Mutations in a minibinder against a Gcp-like protein

The target was a Gcp-like domain-containing protein from Candidatus Uhrbacteria, and the sequence used may represent a single domain.

Target: MYLFLSAQDIQQLEVGFLDEQGYTAFFSSVPTPPEMFLFHVDRLMHEWKIEWKTILGVAVVVGPGSFTSTRLSVTMANGIAFARHIPIIGVENIERLSLSVLLSDRDWIPFFHAQKIETFVVPIYDRPPLITLKKIPV

The site was mostly helical, with hydrophobic residues such as Leu38, Leu72, Met76, Ile80 and Phe82 alongside the charged Glu35, Arg71 and Arg84. Loops contributed His85, Glu118 and Phe120. The 85-residue binder faced it mainly through helices 1 and 4.

Starting design: NRKEALEKFRKNVKPLKKMIKEFLKVFPEELEDDVDDLEDIDFDNFTEEDAKDLKEKLEALAKKYKGKSKPFFDLMAEYLENLLQ

All structures and effects on binding were computed, not measured, and may be mistaken. Each design was made from the best design so far and compared with it.

The first design carried E78D in helix 4, where the binder's Glu78 lay against target Ala83 and formed a salt bridge with Arg84. Predicted affinity decreased sharply, and no reliable binding pose emerged. Aspartate keeps the charge but is one carbon shorter, so it may have fallen short of the arginine.

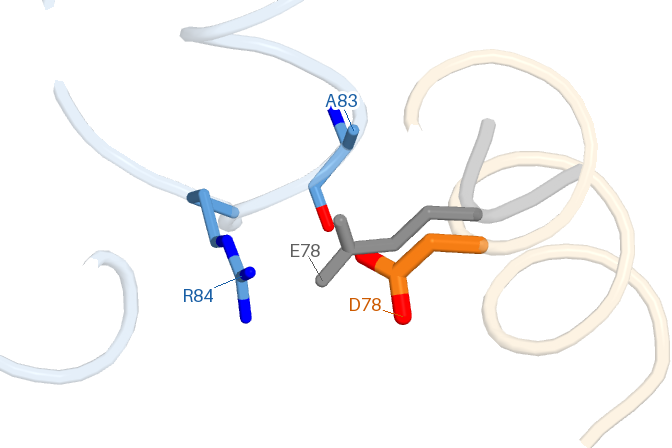
E78D overlaid on the earlier pose near target Ala83 and Arg84, with the old side chain gray, the new one orange and target residues blue. Throughout, dashed lines are the polar contacts of just the one model drawn; the text follows the consensus of the predictions, so the two can differ.

N82R replaced a helix 4 asparagine that rested on the target's Phe82 and hydrogen-bonded to its backbone. The modelled interaction became much stronger, making this the best design so far. Arginine lost the hydrogen bond but stayed on Phe82 and also reached target His85. Its long chain and flat guanidinium group probably suited these aromatic rings.

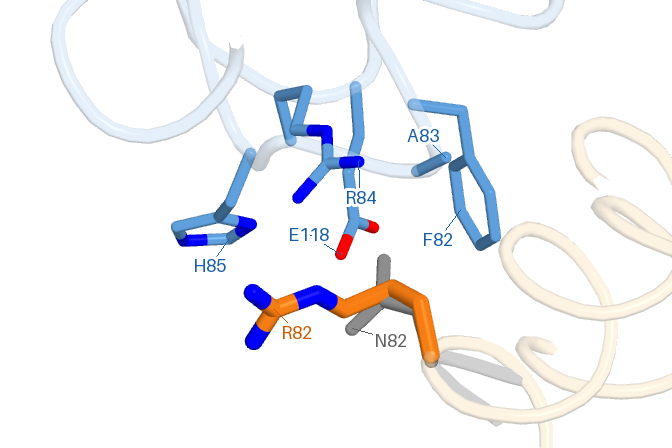
N82R with target Phe82, Ala83 and His85.

L75F altered the binder's Leu75, which sat against target Leu38 and Ile80 in the middle of the site. The mutation was expected to reduce affinity greatly. The binder could not be placed with confidence, perhaps because a rigid ring was too bulky for the space leucine filled.

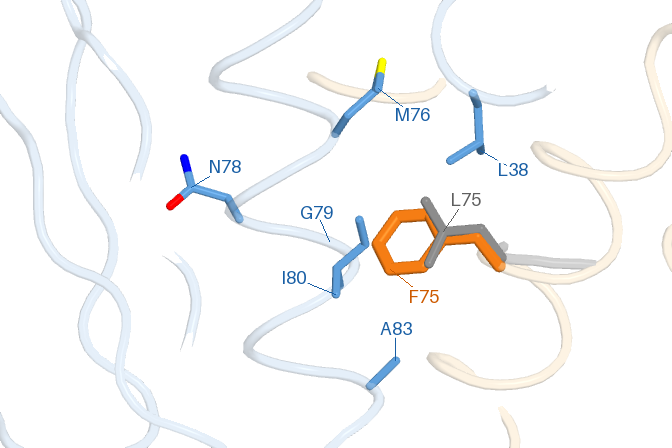
L75F overlaid on the earlier pose near target Leu38 and Ile80.

At the end of helix 4, L83S replaced a leucine that leaned on target Phe82. Predicted affinity fell steeply. Serine only grazed the ring, and the binder's Phe72 lost target Leu38. New contacts elsewhere, including a hydrogen bond from binder Arg82 to target His85, apparently could not make up for the lost hydrophobic cover.

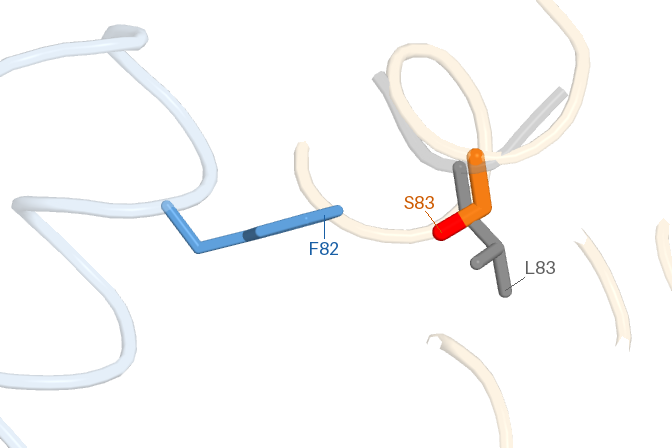
L83S beside target Phe82.

The next design combined V26G and E78D. The binder's Val26, in helix 1, had touched target Glu35 and Leu72, while its Glu78 paired with target Arg84. The modelled interaction was much weaker. Both new residues made only marginal contact, and the salt bridge was gone. Glycine removes packing and tends to destabilize helices, but E78D had been costly alone, so the share of V26G was unknown.

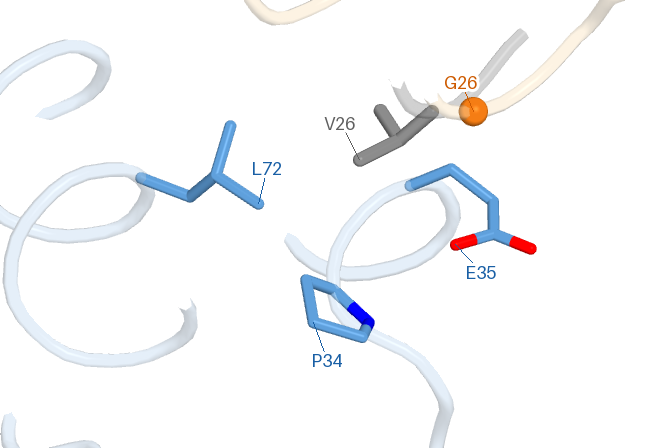
V26G with target Pro34, Glu35 and Leu72.

Y79L changed the helix 4 tyrosine that covered target Gly79 and Phe82. A large decrease in predicted affinity followed, with no dependable pose. A glycine leaves an open patch on a helix, which a broad ring probably covered better than leucine could.

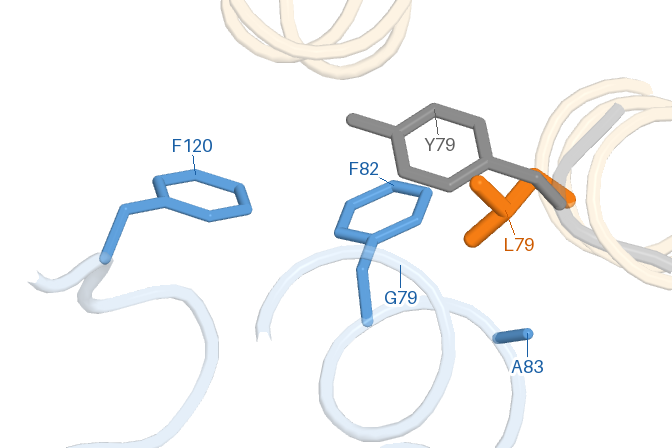
Y79L overlaid on the earlier pose near target Gly79 and Phe82.

R82Q replaced the binder arginine lying on target Phe82 and His85. This was expected to reduce affinity substantially. Glutamine touched Phe82 and Ala83 but not His85, and the binder's Met19 lost target Gly79. Like the original asparagine, this neutral amide seemed to lack the reach, or perhaps the charge, of arginine.

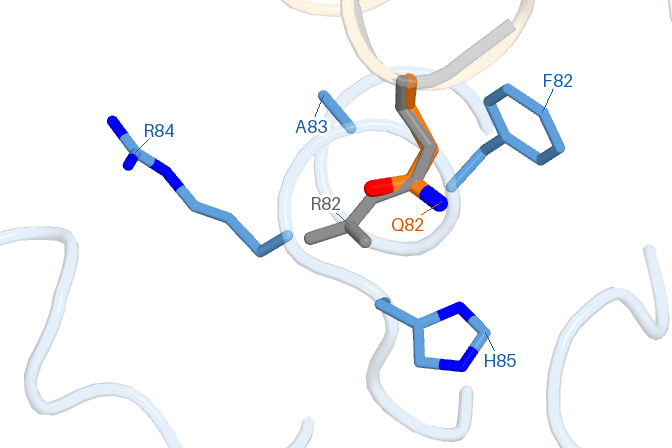
R82Q with target Phe82, Ala83 and His85.

In helix 1, M19I replaced a methionine that spanned target Thr75 and Gly79. The modelled interaction weakened greatly. Isoleucine kept only Thr75, and the binder's Phe72 came off target Leu38. A shorter side chain, branched near the backbone, probably could not follow the surface as flexible methionine did.

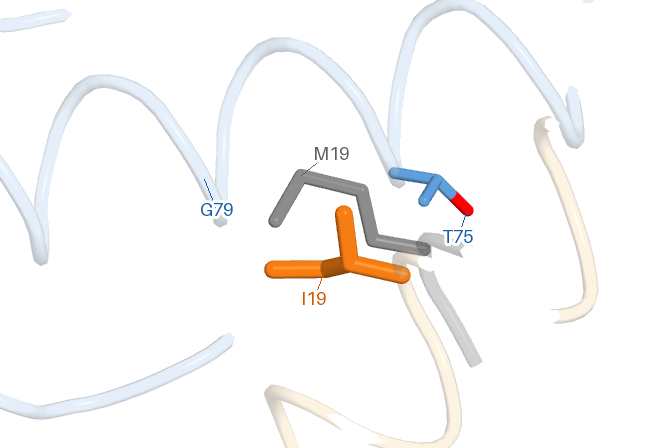
M19I with target Thr75 and Gly79.

K68I and Y79R were introduced together. The binder's Lys68, in a loop, had touched target Met36, and its Tyr79 lay over target Gly79 and Phe82. Predicted affinity dropped markedly, and the pose was uncertain. Putting a charge in place of the ring on this nonpolar patch was a plausible cause, although the mutations were not separated.

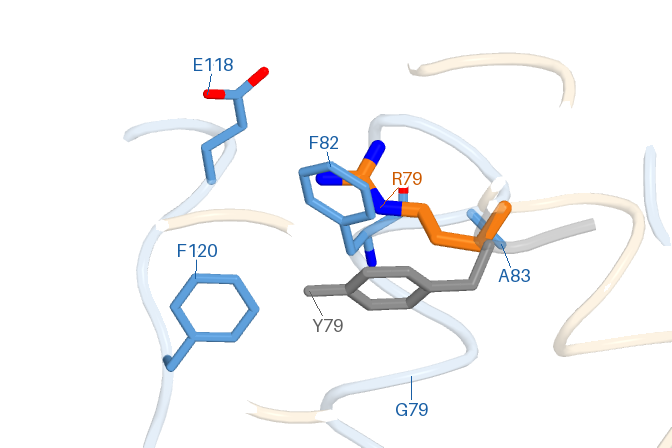
Y79R overlaid on the earlier pose near target Gly79 and Phe82.

Another design paired L75N with E78R, replacing the binder leucine against target Leu38 and Ile80 and the glutamate bridged to target Arg84. The modelled interaction became far weaker, and the binder adopted a different pose. Its Asn75 now touched target Thr75 and hydrogen-bonded to target Asn78, while its Arg78 just brushed target Arg71 and Asp126. Either a polar group on the hydrophobic patch or a positive charge facing Arg84 could have displaced it.

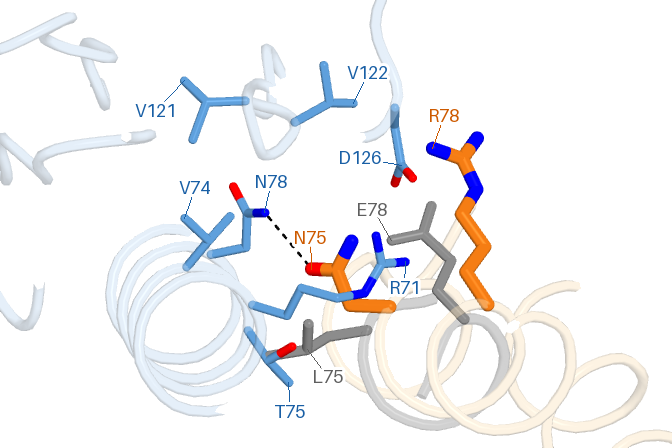
L75N and E78R near target Arg71, Thr75, Asn78 and Asp126, with the old binder overlaid on the new pose.

N12F and E22Q both changed helix 1. The binder's Asn12 had contacted target Phe82, and its Glu22 had touched target Thr75 and formed a salt bridge with Arg71. Predicted affinity decreased. The new phenylalanine spread across target Phe82, Glu118 and Phe120, whereas the glutamine touched only target Leu72. Losing the salt bridge may have outweighed the added packing, but neither mutation was tested alone.

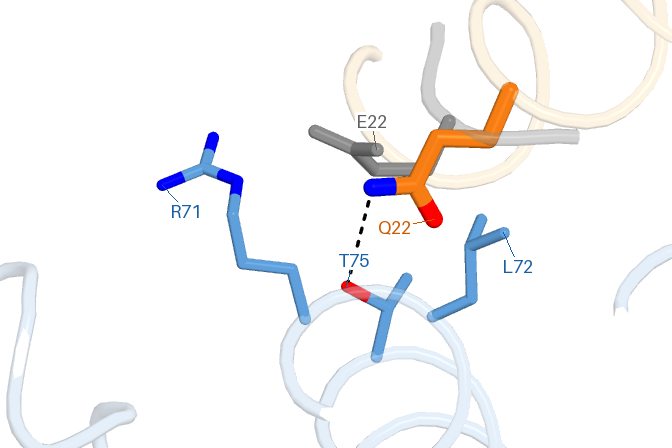
E22Q with target Arg71, Leu72 and Thr75.

K18V replaced a helix 1 lysine that formed a salt bridge with target Asp126 and sat close to the similarly charged Arg71. The mutation was expected to enhance affinity, and this became the best design so far. Valine scarcely touched target Thr75, though the binder's Leu75 gained contact with target Gly79. Relief of repulsion from Arg71 was probably worth more than the lost salt bridge.

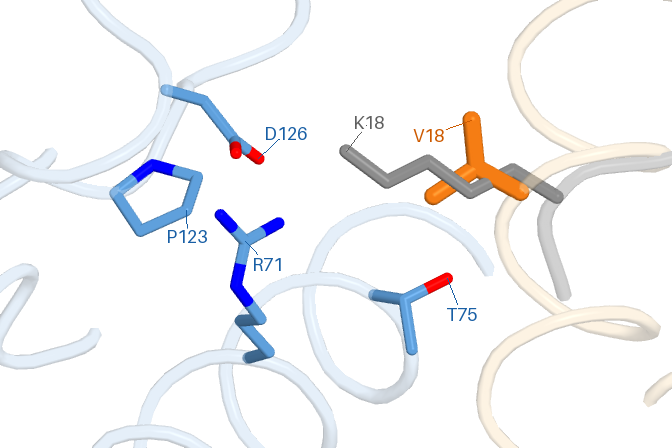
K18V with target Arg71, Thr75 and Asp126.

K8V and L24K followed, both in helix 1. The binder's Lys8 had formed a salt bridge with target Glu118, while its Leu24 had no consistent contact. The modelled interaction got stronger, and both mutations were carried forward. Val8 only skimmed Glu118, and Lys24 made no stable contact either. The binder's Phe23, however, now lay on target Leu72, Thr75 and Met76, while its Phe72 left Leu72. This repacking may have helped, but the contacts did not show which mutation was responsible.

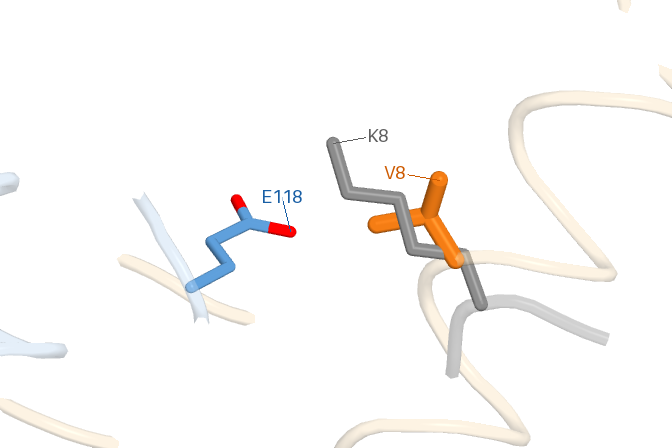
K8V beside target Glu118.

F23R replaced that binder phenylalanine on target Leu72, Thr75 and Met76. Predicted affinity decreased greatly, and no convincing pose remained. The largely nonpolar patch probably offered little to offset the cost of burying a charge.

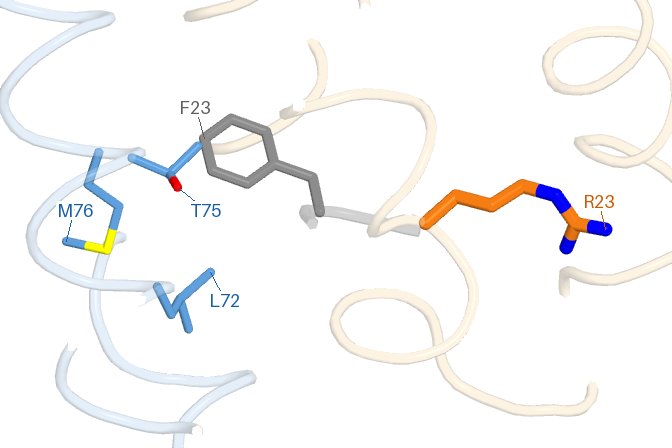
F23R overlaid on the earlier pose near target Leu72, Thr75 and Met76.

L75F was then tried in the updated binder, whose Leu75 contacted target Leu38, Gly79 and Ile80. The modelled interaction again became much weaker, without a reliable pose. The intervening mutations had apparently made no more room for a ring.

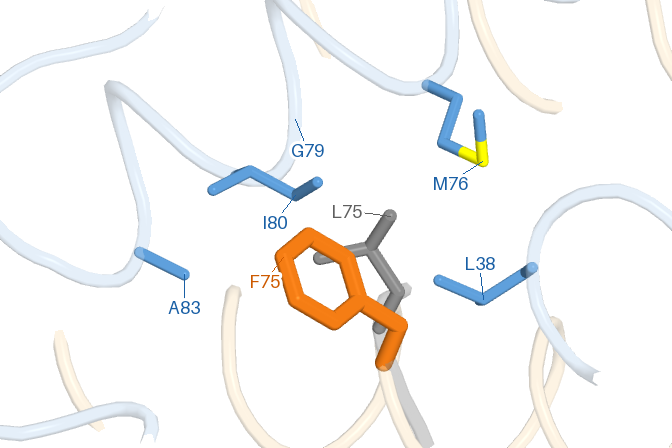
L75F with target Leu38, Gly79 and Ile80.

M19V shortened the binder's Met19, which by then rested only on target Thr75. It was expected to reduce affinity severely, and the binder's placement was uncertain. Together with M19I, this suggested that short, branched side chains fitted the position poorly, even when hydrophobic.

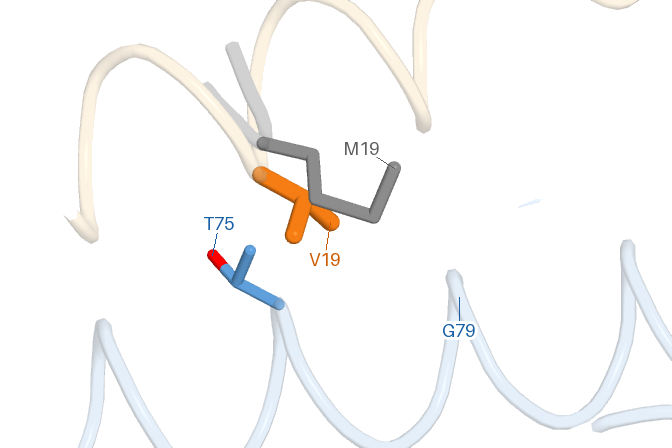
M19V with target Thr75 and Gly79.

F72N changed a helix 4 phenylalanine that sat against target Glu35, Leu38 and Met76. There was a large decrease in predicted affinity. Asparagine held no lasting contact and the pose shifted, parting binder Phe23 from target Thr75, Val26 from target Pro34 and Lys68 from target Glu35. The ring had probably anchored this end of the interface.

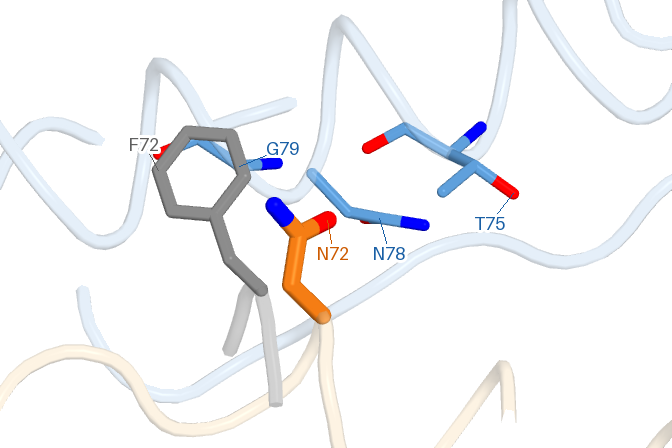
F72N near target Thr75, Asn78 and Gly79, with the old binder overlaid on the new pose.

R82F put an aromatic ring in place of the binder arginine that contacted target Phe82, Ala83 and His85. The modelled interaction weakened drastically, leaving no trustworthy pose. Given the asparagine and glutamine results, the position seemed to favor length, flexibility and positive charge together, which a ring could not supply.

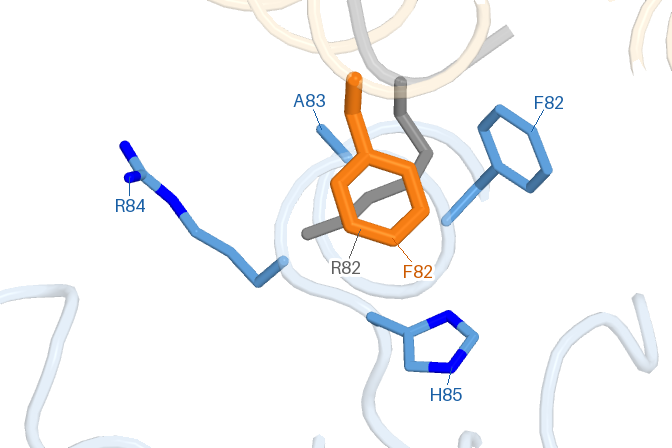
R82F overlaid on the earlier pose near target Phe82, Ala83 and His85.

Y79M replaced the binder tyrosine over target Gly79 and Phe82. Predicted affinity decreased considerably. Methionine kept those contacts and added target Ala83, and the binder's Arg82 gained a hydrogen bond to the backbone of target Phe82 and a salt bridge with Glu118. However, binder Phe23 lost target Thr75 and Met76, and binder Val26 lost target Pro34. The tyrosine ring may therefore have helped seat both helices, a role that leucine also appeared unable to fill.

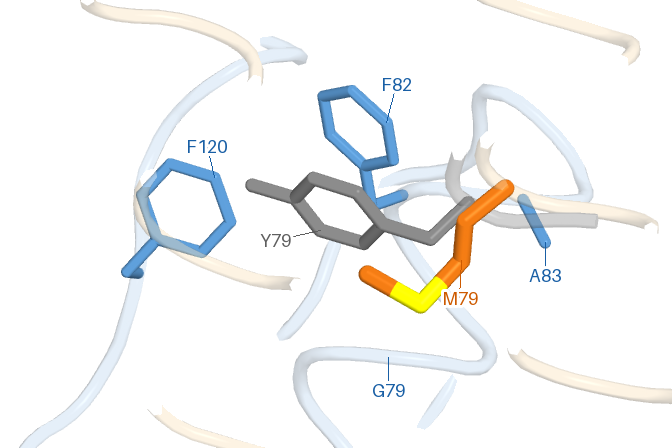
Y79M with target Gly79, Phe82 and Ala83.

The best design overall carried K8V, K18V, L24K and N82R. Its predicted affinity was much higher than that of the starting design, and its interface was modelled with confidence.

Final design: NRKEALEVFRKNVKPLKVMIKEFKKVFPEELEDDVDDLEDIDFDNFTEEDAKDLKEKLEALAKKYKGKSKPFFDLMAEYLERLLQ

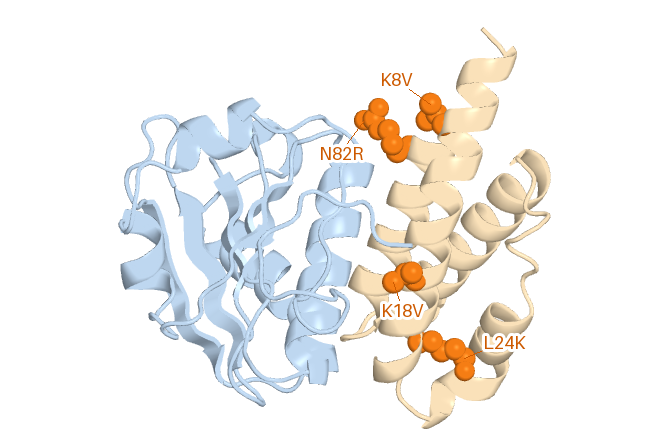
The final complex, with the target pale blue, the binder pale orange and side chains that differ from the start shown as orange spheres.

For this target, the predictions favored a closely fitted hydrophobic center. On the binder, this meant aromatic rings at position 23 (against target Leu72, Thr75 and Met76), position 72 (against Leu38 and Met76) and position 79 (over Gly79 and Phe82). It also meant leucine at binder position 75 (against target Leu38 and Ile80) and position 83 (against Phe82), and a flexible methionine at position 19 (on Thr75).

Around that center, the predictions favored arginine at binder position 82, reaching target Phe82 and His85, and a full-length glutamate at position 78 for target Arg84. Valine was preferred to lysine at binder position 18, near target Arg71. Support for keeping binder Glu22 and Val26, and for adding Val8 and Lys24, came only from paired mutations. The predictions argued against polar or charged replacements in the hydrophobic center, and against phenylalanine at binder positions 75 or 82. They also disfavored short, branched residues at 19 and a shorter acid at 78.